# Side-chain swaps in a nanobody against a HigA antidote protein

The starting design is a 122-residue nanobody modelled against a HigA-family addiction module antidote protein from Thermodesulfobacteriota. Nothing here is measured in an assay: structures and effects on binding are all model predictions.

Target sequence: MSKLKPITPGEILLEEFLKPMGLSQYRLAKEVGVPAQRISEIVAGKRSITADTDLRLCKFFGLSNGYWLRAQAAHDTEVAERKMGRVLTKIKPWTTVMAQQSAENDALDQRAS

Starting nanobody: QVQLQESGGGLVQAGGSLRLSCAASGSIFSNGPVGWYRQAPGKEREFVATIFPNGSTIYADSVKGRFTISRDNAKNTVYLQMNSLKPEDTAVYYCAVFIEDPRRGLGLKRYWGQGTQVTVSS

Predicted structure:
Amino acid sequence: MSKLKPITPGEILLEEFLKPMGLSQYRLAKEVGVPAQRISEIVAGKRSITADTDLRLCKFFGLSNGYWLRAQAAHDTEVAERKMGRVLTKIKPWTTVMAQQSAENDALDQRAS
Amino acid sequence: QVQLQESGGGLVQAGGSLRLSCAASGSIFSNGPVGWYRQAPGKEREFVATIFPNGSTIYADSVKGRFTISRDNAKNTVYLQMNSLKPEDTAVYYCAVFIEDPRRGLGLKRYWGQGTQVTVSS
Repeated sequence: MSKLKPITPGEILLEEFLKPMGLSQYRLAKEVGVPAQRISEIVAGKRSITADTDLRLCKFFGLSNGYWLRAQAAHDTEVAERKMGRVLTKIKPWTTVMAQQSAENDALDQRAS
Repeated sequence: QVQLQESGGGLVQAGGSLRLSCAASGSIFSNGPVGWYRQAPGKEREFVATIFPNGSTIYADSVKGRFTISRDNAKNTVYLQMNSLKPEDTAVYYCAVFIEDPRRGLGLKRYWGQGTQVTVSS
């Protein structure tokens, strides 16, 4: 496992958009019509992206709708995977279940014959 | 595929003016932010100006009031009008466009032009 934390949507916003484009958090909040605290909390990783916020950011930057929600889903999934290792190893994939049932059926057929 | 071409650089005396152009293939400038950057010898590339799809503009403090970024969507061209030029403005100027990376469904790519030299003599 990596020691580095997964990248939050707020870190993407700060490092890939705001800094390279010379755009402050305050100016962004004004452009998209939200309170400045919403942007600062997103950047700090203390506030989740809603569909409302995603649409406002996507419109302003010219991105496909859902860009920020997809970034959040990627982050949240990775965090959950790191926590759920033991739980997930106990869940058998459907293909494993079907393979075990096929082996049991074959064994029963051999005894029947 | 994104291709960018800067032009309009040259040699000018302090106090003079130049207009840089950045032309792109297709209509990419209407879809995302476009920026101007510059790099002087021995220095890192630095931000100059950005224009956003809604027409909003941002400038570095060092150029505010002297430089104007603008866009002509019909010509698919972004301009940087540089007035009251100073020797400190001497650099290679690059345009860049920020485009969503279609291959990953998530990501942002920066596409750069080859640059155009601006030299301001005292």

Numbering runs sequentially along each chain, without an antibody scheme. The nanobody's CDR1, CDR2 and framework gather around target Pro20, Met21, Leu23, Phe60 and Phe61, with hydrogen bonds to target Arg27 and Glu31 alongside. CDR3 reaches target Phe17 and the stretch from Leu63 to Ala71.

Each variant swaps nanobody residues and is compared with the parent sequence, the best design so far.

## p.Leu106Val

What does a shorter hydrophobic side chain do at this CDR3 position? The variant ranks better and becomes the parent sequence. Valine rests against target Tyr67 and Ala71 just as leucine does, so the contacts leave the gain unexplained.

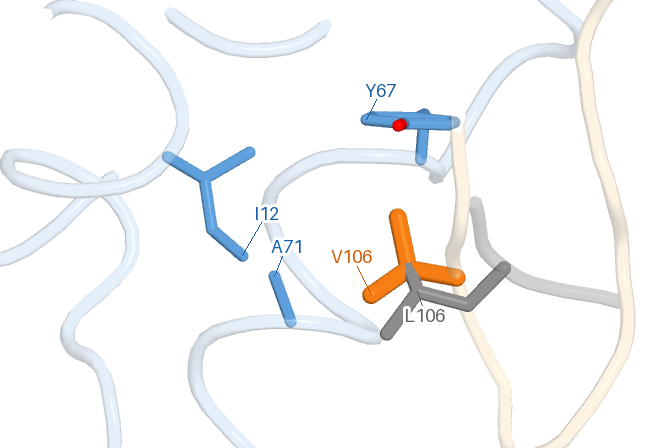
Swap p.Leu106Val near target Ile12, Tyr67 and Ala71, with the old side chain gray, the new one orange and target residues blue. Here and below, any dashes link polar atoms that lie close in one sampled model; the discussion ignores those that don't recur across predictions.

## p.Phe52Tyr

Can this CDR2 ring take a hydroxyl group? The swap is predicted to be severely damaging. Phenylalanine nestles among target Met21, Leu23, Phe60 and Phe61, whereas the variant has no reliable placement. A polar hydroxyl probably suits those oily surroundings poorly.

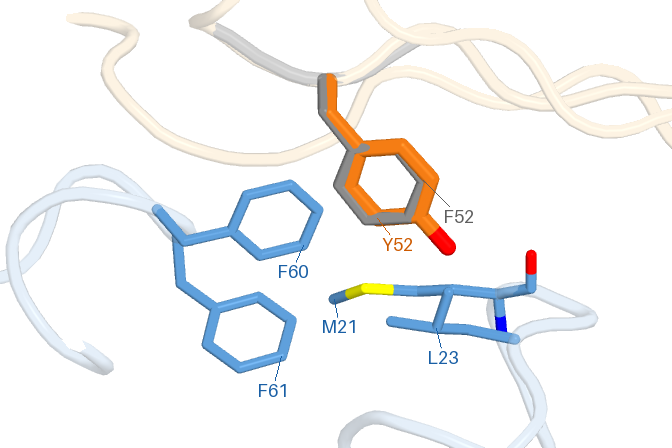
Swap p.Phe52Tyr, overlaid on the parent's pose, with target Met21, Leu23, Phe60 and Phe61.

## p.Phe98Thr

What if a CDR3 ring gives way to a small polar side chain? The change is predicted to be tolerated, with no clear gain, so the parent sequence stays. Phenylalanine lies against target Pro20 and Met21, while threonine only grazes Met21. Nanobody Pro53 also leaves target Phe61, but nanobody Leu108 picks up target Tyr67, which may compensate.

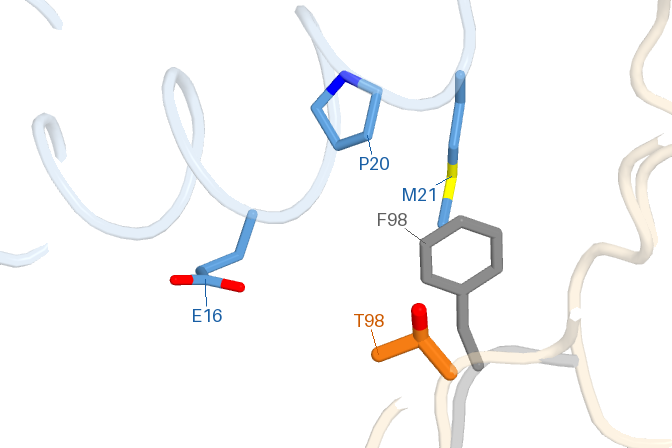
Swap p.Phe98Thr near target Glu16, Pro20 and Met21.

## p.Ser56Asp

How does a negative charge fare here in CDR2? It ranks far worse. Serine hydrogen-bonds to target Glu31, and with aspartate the complex cannot be modelled with confidence. The likely cause is a hydrogen-bond donor replaced by an acid that repels the glutamate.

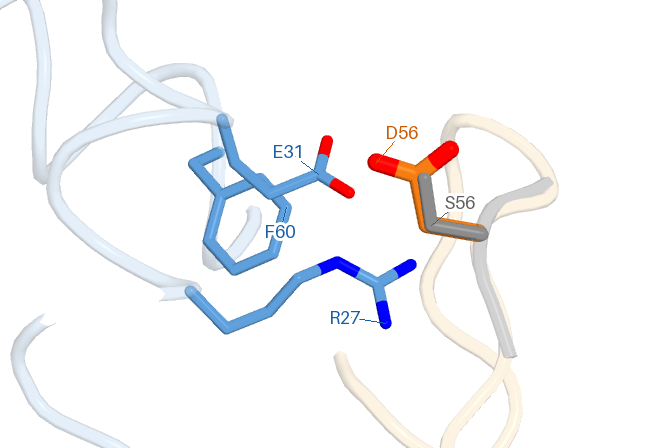
Swap p.Ser56Asp, overlaid on the parent's pose, with target Arg27, Glu31 and Phe60.

## p.Phe52Leu, p.Pro53Arg and p.Glu100Thr

What comes of changing two CDR2 residues and one in CDR3? The combination is predicted to be highly damaging. In the parent, nanobody Phe52 and Pro53 both touch target Phe61, while nanobody Glu100 hydrogen-bonds to target Ser64 and forms a salt bridge with target Arg70. The variant finds no dependable pose, and the blame cannot be divided.

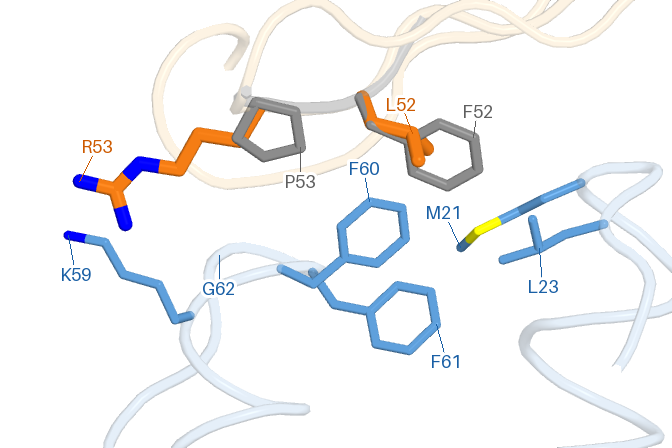
Swaps p.Phe52Leu and p.Pro53Arg, overlaid on the parent's pose, with target Met21, Leu23, Phe60 and Phe61.

## p.Pro53Tyr

How does an aromatic ring compare with this CDR2 proline? Tyrosine ranks worse. Proline leans on target Phe61, but tyrosine makes no lasting contact with the target. The compact proline may also help shape the loop.

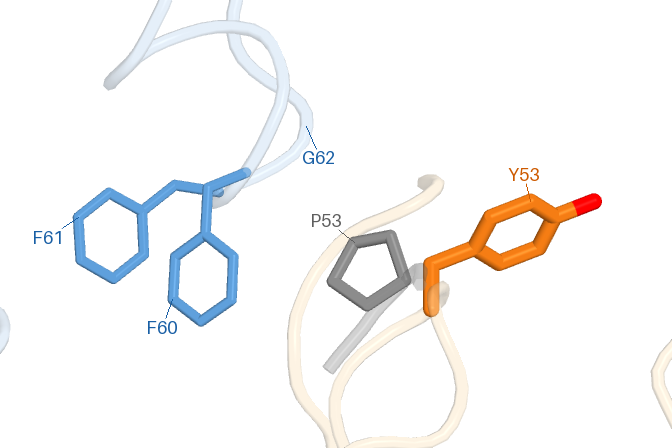
Swap p.Pro53Tyr near target Phe60, Phe61 and Gly62.

## p.Gly107Phe

What happens when this CDR3 glycine gains a large side chain? The variant ranks far worse. The glycine backbone hydrogen-bonds to target Tyr67, and with phenylalanine the docking becomes uncertain. So close an approach probably leaves too little room for a ring.

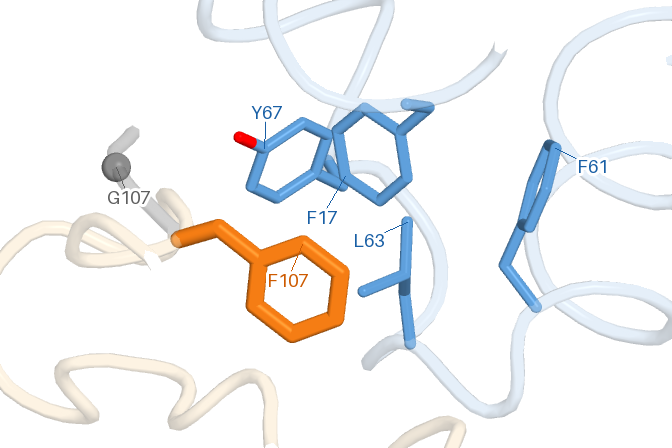
Swap p.Gly107Phe near target Phe17, Phe61, Leu63 and Tyr67.

## p.Asn31Leu, p.Val106Ser and p.Leu108Met

And one CDR1 swap alongside two in CDR3? Together they are predicted to be very damaging. In the parent, nanobody Asn31 skims target Phe61 and Gly62, nanobody Val106 covers target Tyr67 and Ala71, and nanobody Leu108 meets target Phe17. No trustworthy pose remains. Serine's weaker hydrophobic packing is a plausible but unisolated cause.

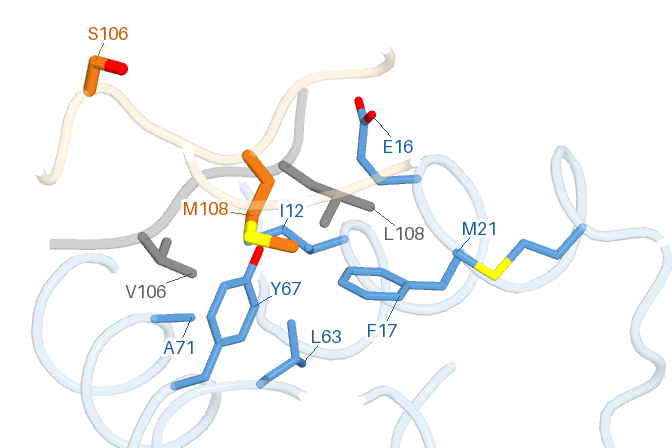
Swaps p.Leu108Met and p.Val106Ser, overlaid on the parent's pose, with target Phe17, Met21, Tyr67 and Ala71.

## p.Pro33Val

What does valine do in place of this CDR1 proline? It is predicted to be advantageous and joins Val106 in the parent sequence. Both residues contact target Met21 and Phe61, and nanobody Glu100 now also presses against target Ser64. The branched side chain may fit the hydrophobic patch more snugly.

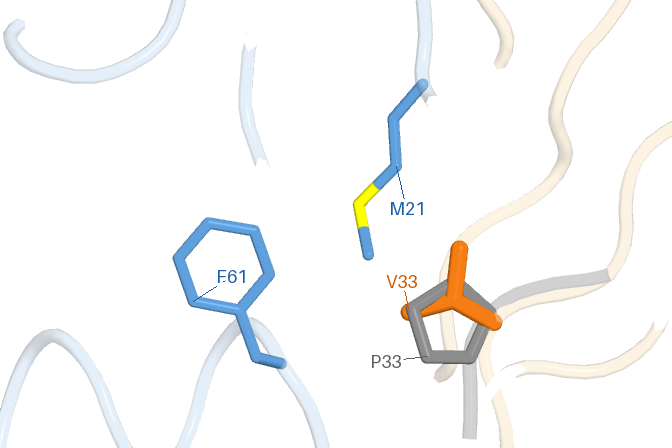
Swap p.Pro33Val beside target Met21 and Phe61.

## p.Phe52Leu

How does leucine fare at this CDR2 position on its own? It ranks far worse. Leucine keeps target Phe60 and Phe61 but no longer reaches Met21 or Leu23. Nanobody Val33 loses target Phe61, and nanobody Asn54 and Ser56 lose their hydrogen bonds to target Glu31. The full ring appears to seat its neighbours too.

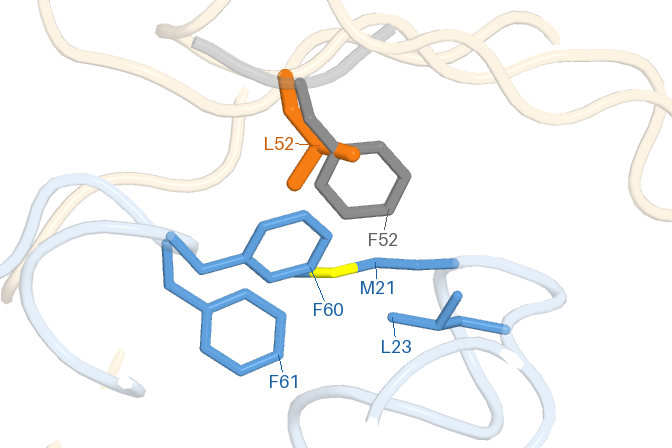
Swap p.Phe52Leu with target Met21, Leu23, Phe60 and Phe61.

## p.Asn31Arg

Does a positive charge here in CDR1 matter? The ranking is essentially unchanged, and the swap is not kept. Like asparagine, arginine merely brushes target Phe61 and Gly62, suggesting a position at the rim of the interface.

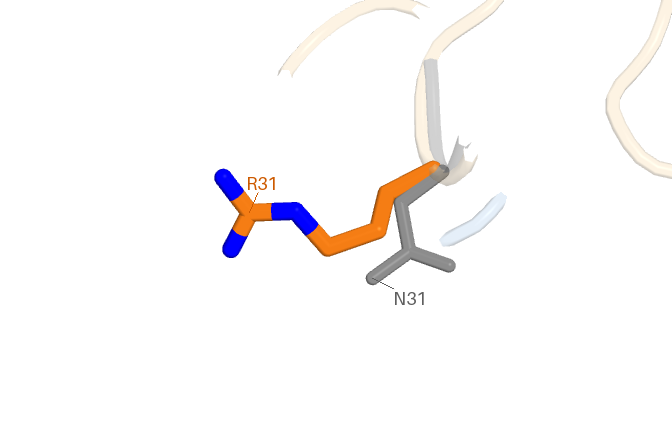
Swap p.Asn31Arg, with no target residue close enough to be drawn.

## p.Phe52Tyr, p.Phe98Ile and p.Gly105Ala

What if the CDR2 tyrosine arrives with two CDR3 swaps? This variant ranks far worse. Tyr52 retains target Leu23, Phe60 and Phe61 but loses Met21. Ile98 trades target Pro20 for Glu16 and Phe17 while keeping Met21, and Ala105 preserves a backbone hydrogen bond to target Arg70.

Despite some new packing elsewhere, hydrogen bonds from nanobody Thr50 to target Met21 and from nanobody Asn54 to target Glu31 disappear. Tyrosine is the chief suspect, given its result alone.

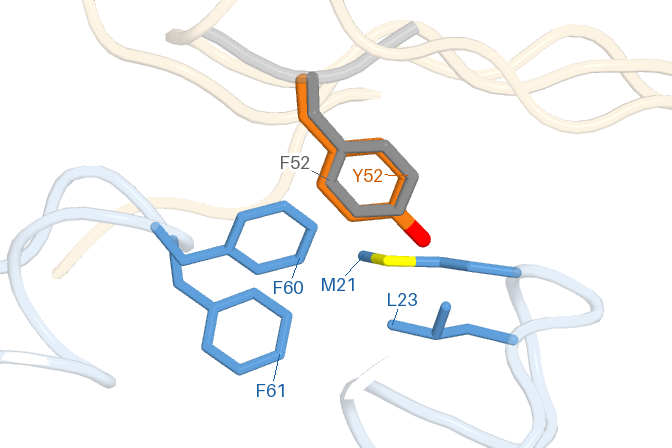
Swap p.Phe52Tyr with target Met21, Leu23, Phe60 and Phe61.

## p.Gly32Asn, p.Ile58Glu and p.Gly105Pro

What follows from one swap in each CDR? The variant ranks better, and all three enter the parent sequence. Glu58 keeps isoleucine's packing against target Gly22, Leu23 and Arg27 and adds a salt bridge to that arginine. Pro105 retains the backbone hydrogen bond to target Arg70 and may stiffen CDR3. Position 32 makes no stable target contact before or after. The charge pair is an appealing explanation, but none of these swaps is tested alone.

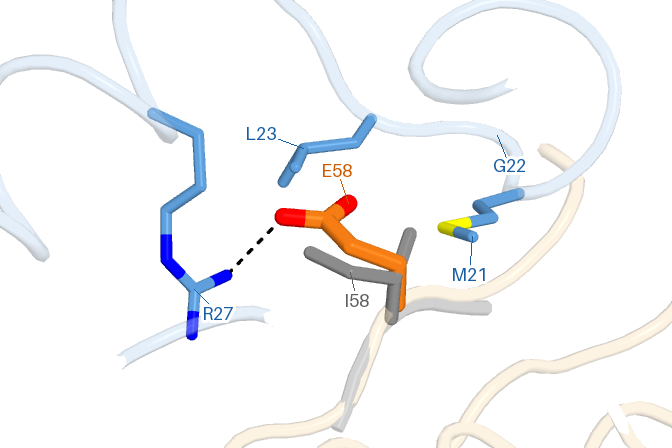
Swap p.Ile58Glu with target Met21, Gly22, Leu23 and Arg27.

## p.Phe52Leu, p.Thr57His and p.Leu108Phe

How do two CDR2 swaps combine with a new CDR3 ring? The set is predicted to be strongly damaging. Leu52 again loses target Met21 and Leu23, and nanobody Glu58 stops packing against target Gly22 and Arg27. His57 keeps threonine's backbone bond to target Arg27, while Phe108 adds target Met21 and Leu63 to the existing Phe17 contact. Leu52 could account for the drop by itself.

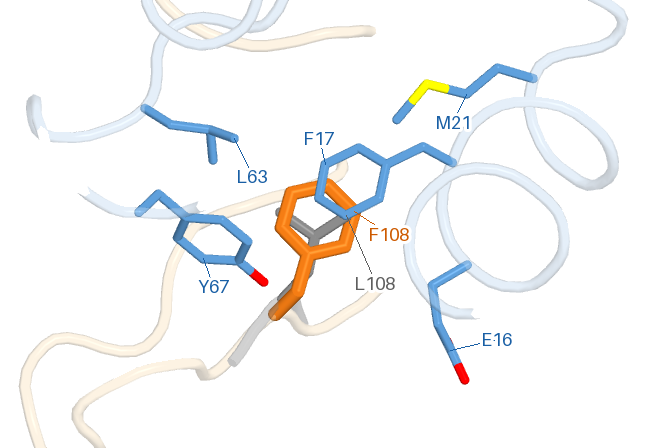
Swap p.Leu108Phe near target Phe17, Met21, Leu63 and Tyr67.

## p.Asn31Tyr

What about an aromatic residue at this CDR1 position? It is predicted to be tolerated, ranking level with the parent sequence, which stays. Tyrosine, like asparagine, makes only glancing contact with target Phe61 and Gly62, so its ring apparently finds little to cover.

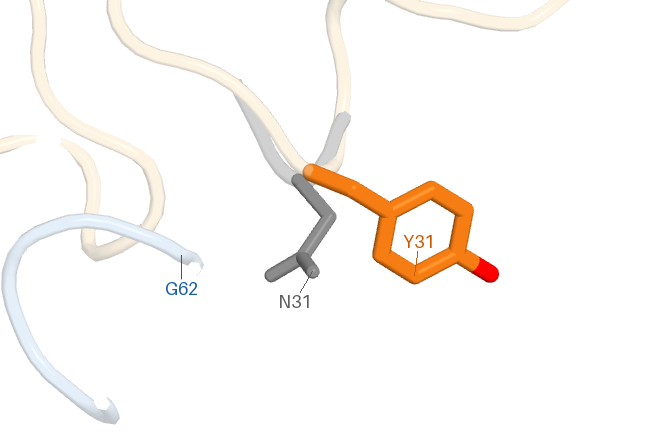
Swap p.Asn31Tyr near target Gly62.

## p.Gly107Ser

How does a small side chain fare in place of this CDR3 glycine? Serine ranks about the same and is not adopted. The backbone bond to target Tyr67 survives. Nanobody Pro105 loses its bond to target Arg70, while nanobody Pro53 gains contact with target Phe60. Set beside the phenylalanine result, this suggests a size limit.

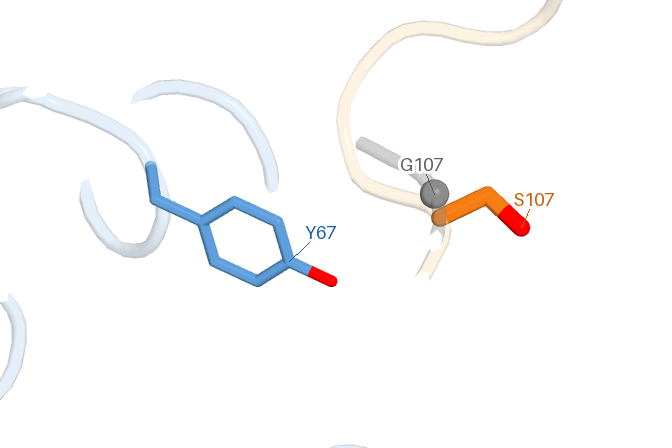
Swap p.Gly107Ser beside target Tyr67.

## p.Leu108Val

What does shortening this CDR3 leucine do? It makes no clear difference to the ranking, so leucine remains. Valine keeps the contact with target Phe17 and also touches Tyr67. Either aliphatic side chain seems adequate here.

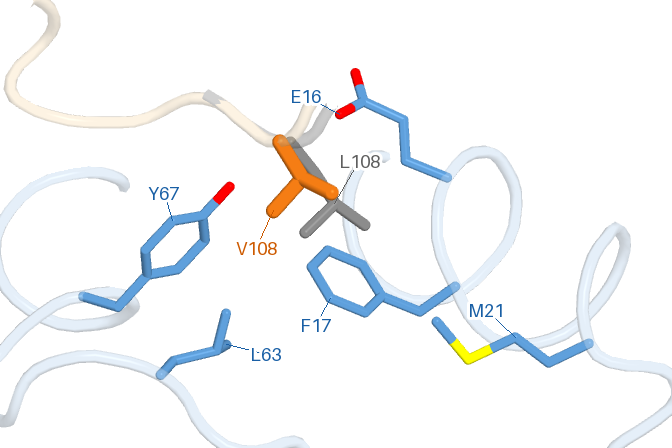
Swap p.Leu108Val near target Phe17, Met21, Leu63 and Tyr67.

## The final design and what this target wants

The best design carries p.Gly32Asn, p.Pro33Val, p.Ile58Glu, p.Gly105Pro and p.Leu106Val. It ranks far better than the start, and its interface is predicted with confidence.

Final nanobody: QVQLQESGGGLVQAGGSLRLSCAASGSIFSNNVVGWYRQAPGKEREFVATIFPNGSTEYADSVKGRFTISRDNAKNTVYLQMNSLKPEDTAVYYCAVFIEDPRRPVGLKRYWGQGTQVTVSS

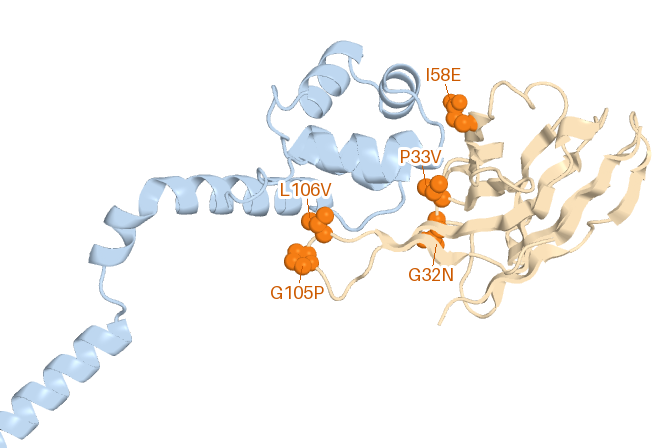
The whole final complex, with the target pale blue, the nanobody pale orange and side chains that differ from the start as orange spheres.

The predictions favor a close hydrophobic fit to target Met21, Leu23, Phe60 and Phe61, centred on nanobody Phe52 and supported by valine at 33 and proline at 53. In CDR3 they favor valine at 106 against target Tyr67 and Ala71, glycine or serine at 107, and leucine or valine at 108 against target Phe17.

Around this core, the best model has nanobody Asn54 and Ser56 hydrogen-bonding to target Glu31, and nanobody Glu58 and Glu100 pairing with target Arg27 and Arg70 respectively, though neither salt bridge is tested alone. Nanobody position 31 accepts arginine or tyrosine, and 98 accepts threonine.

The predictions argue against leucine or tyrosine at nanobody position 52, tyrosine at 53, a bulky ring at 107, and an acid at 56 facing the target's glutamate.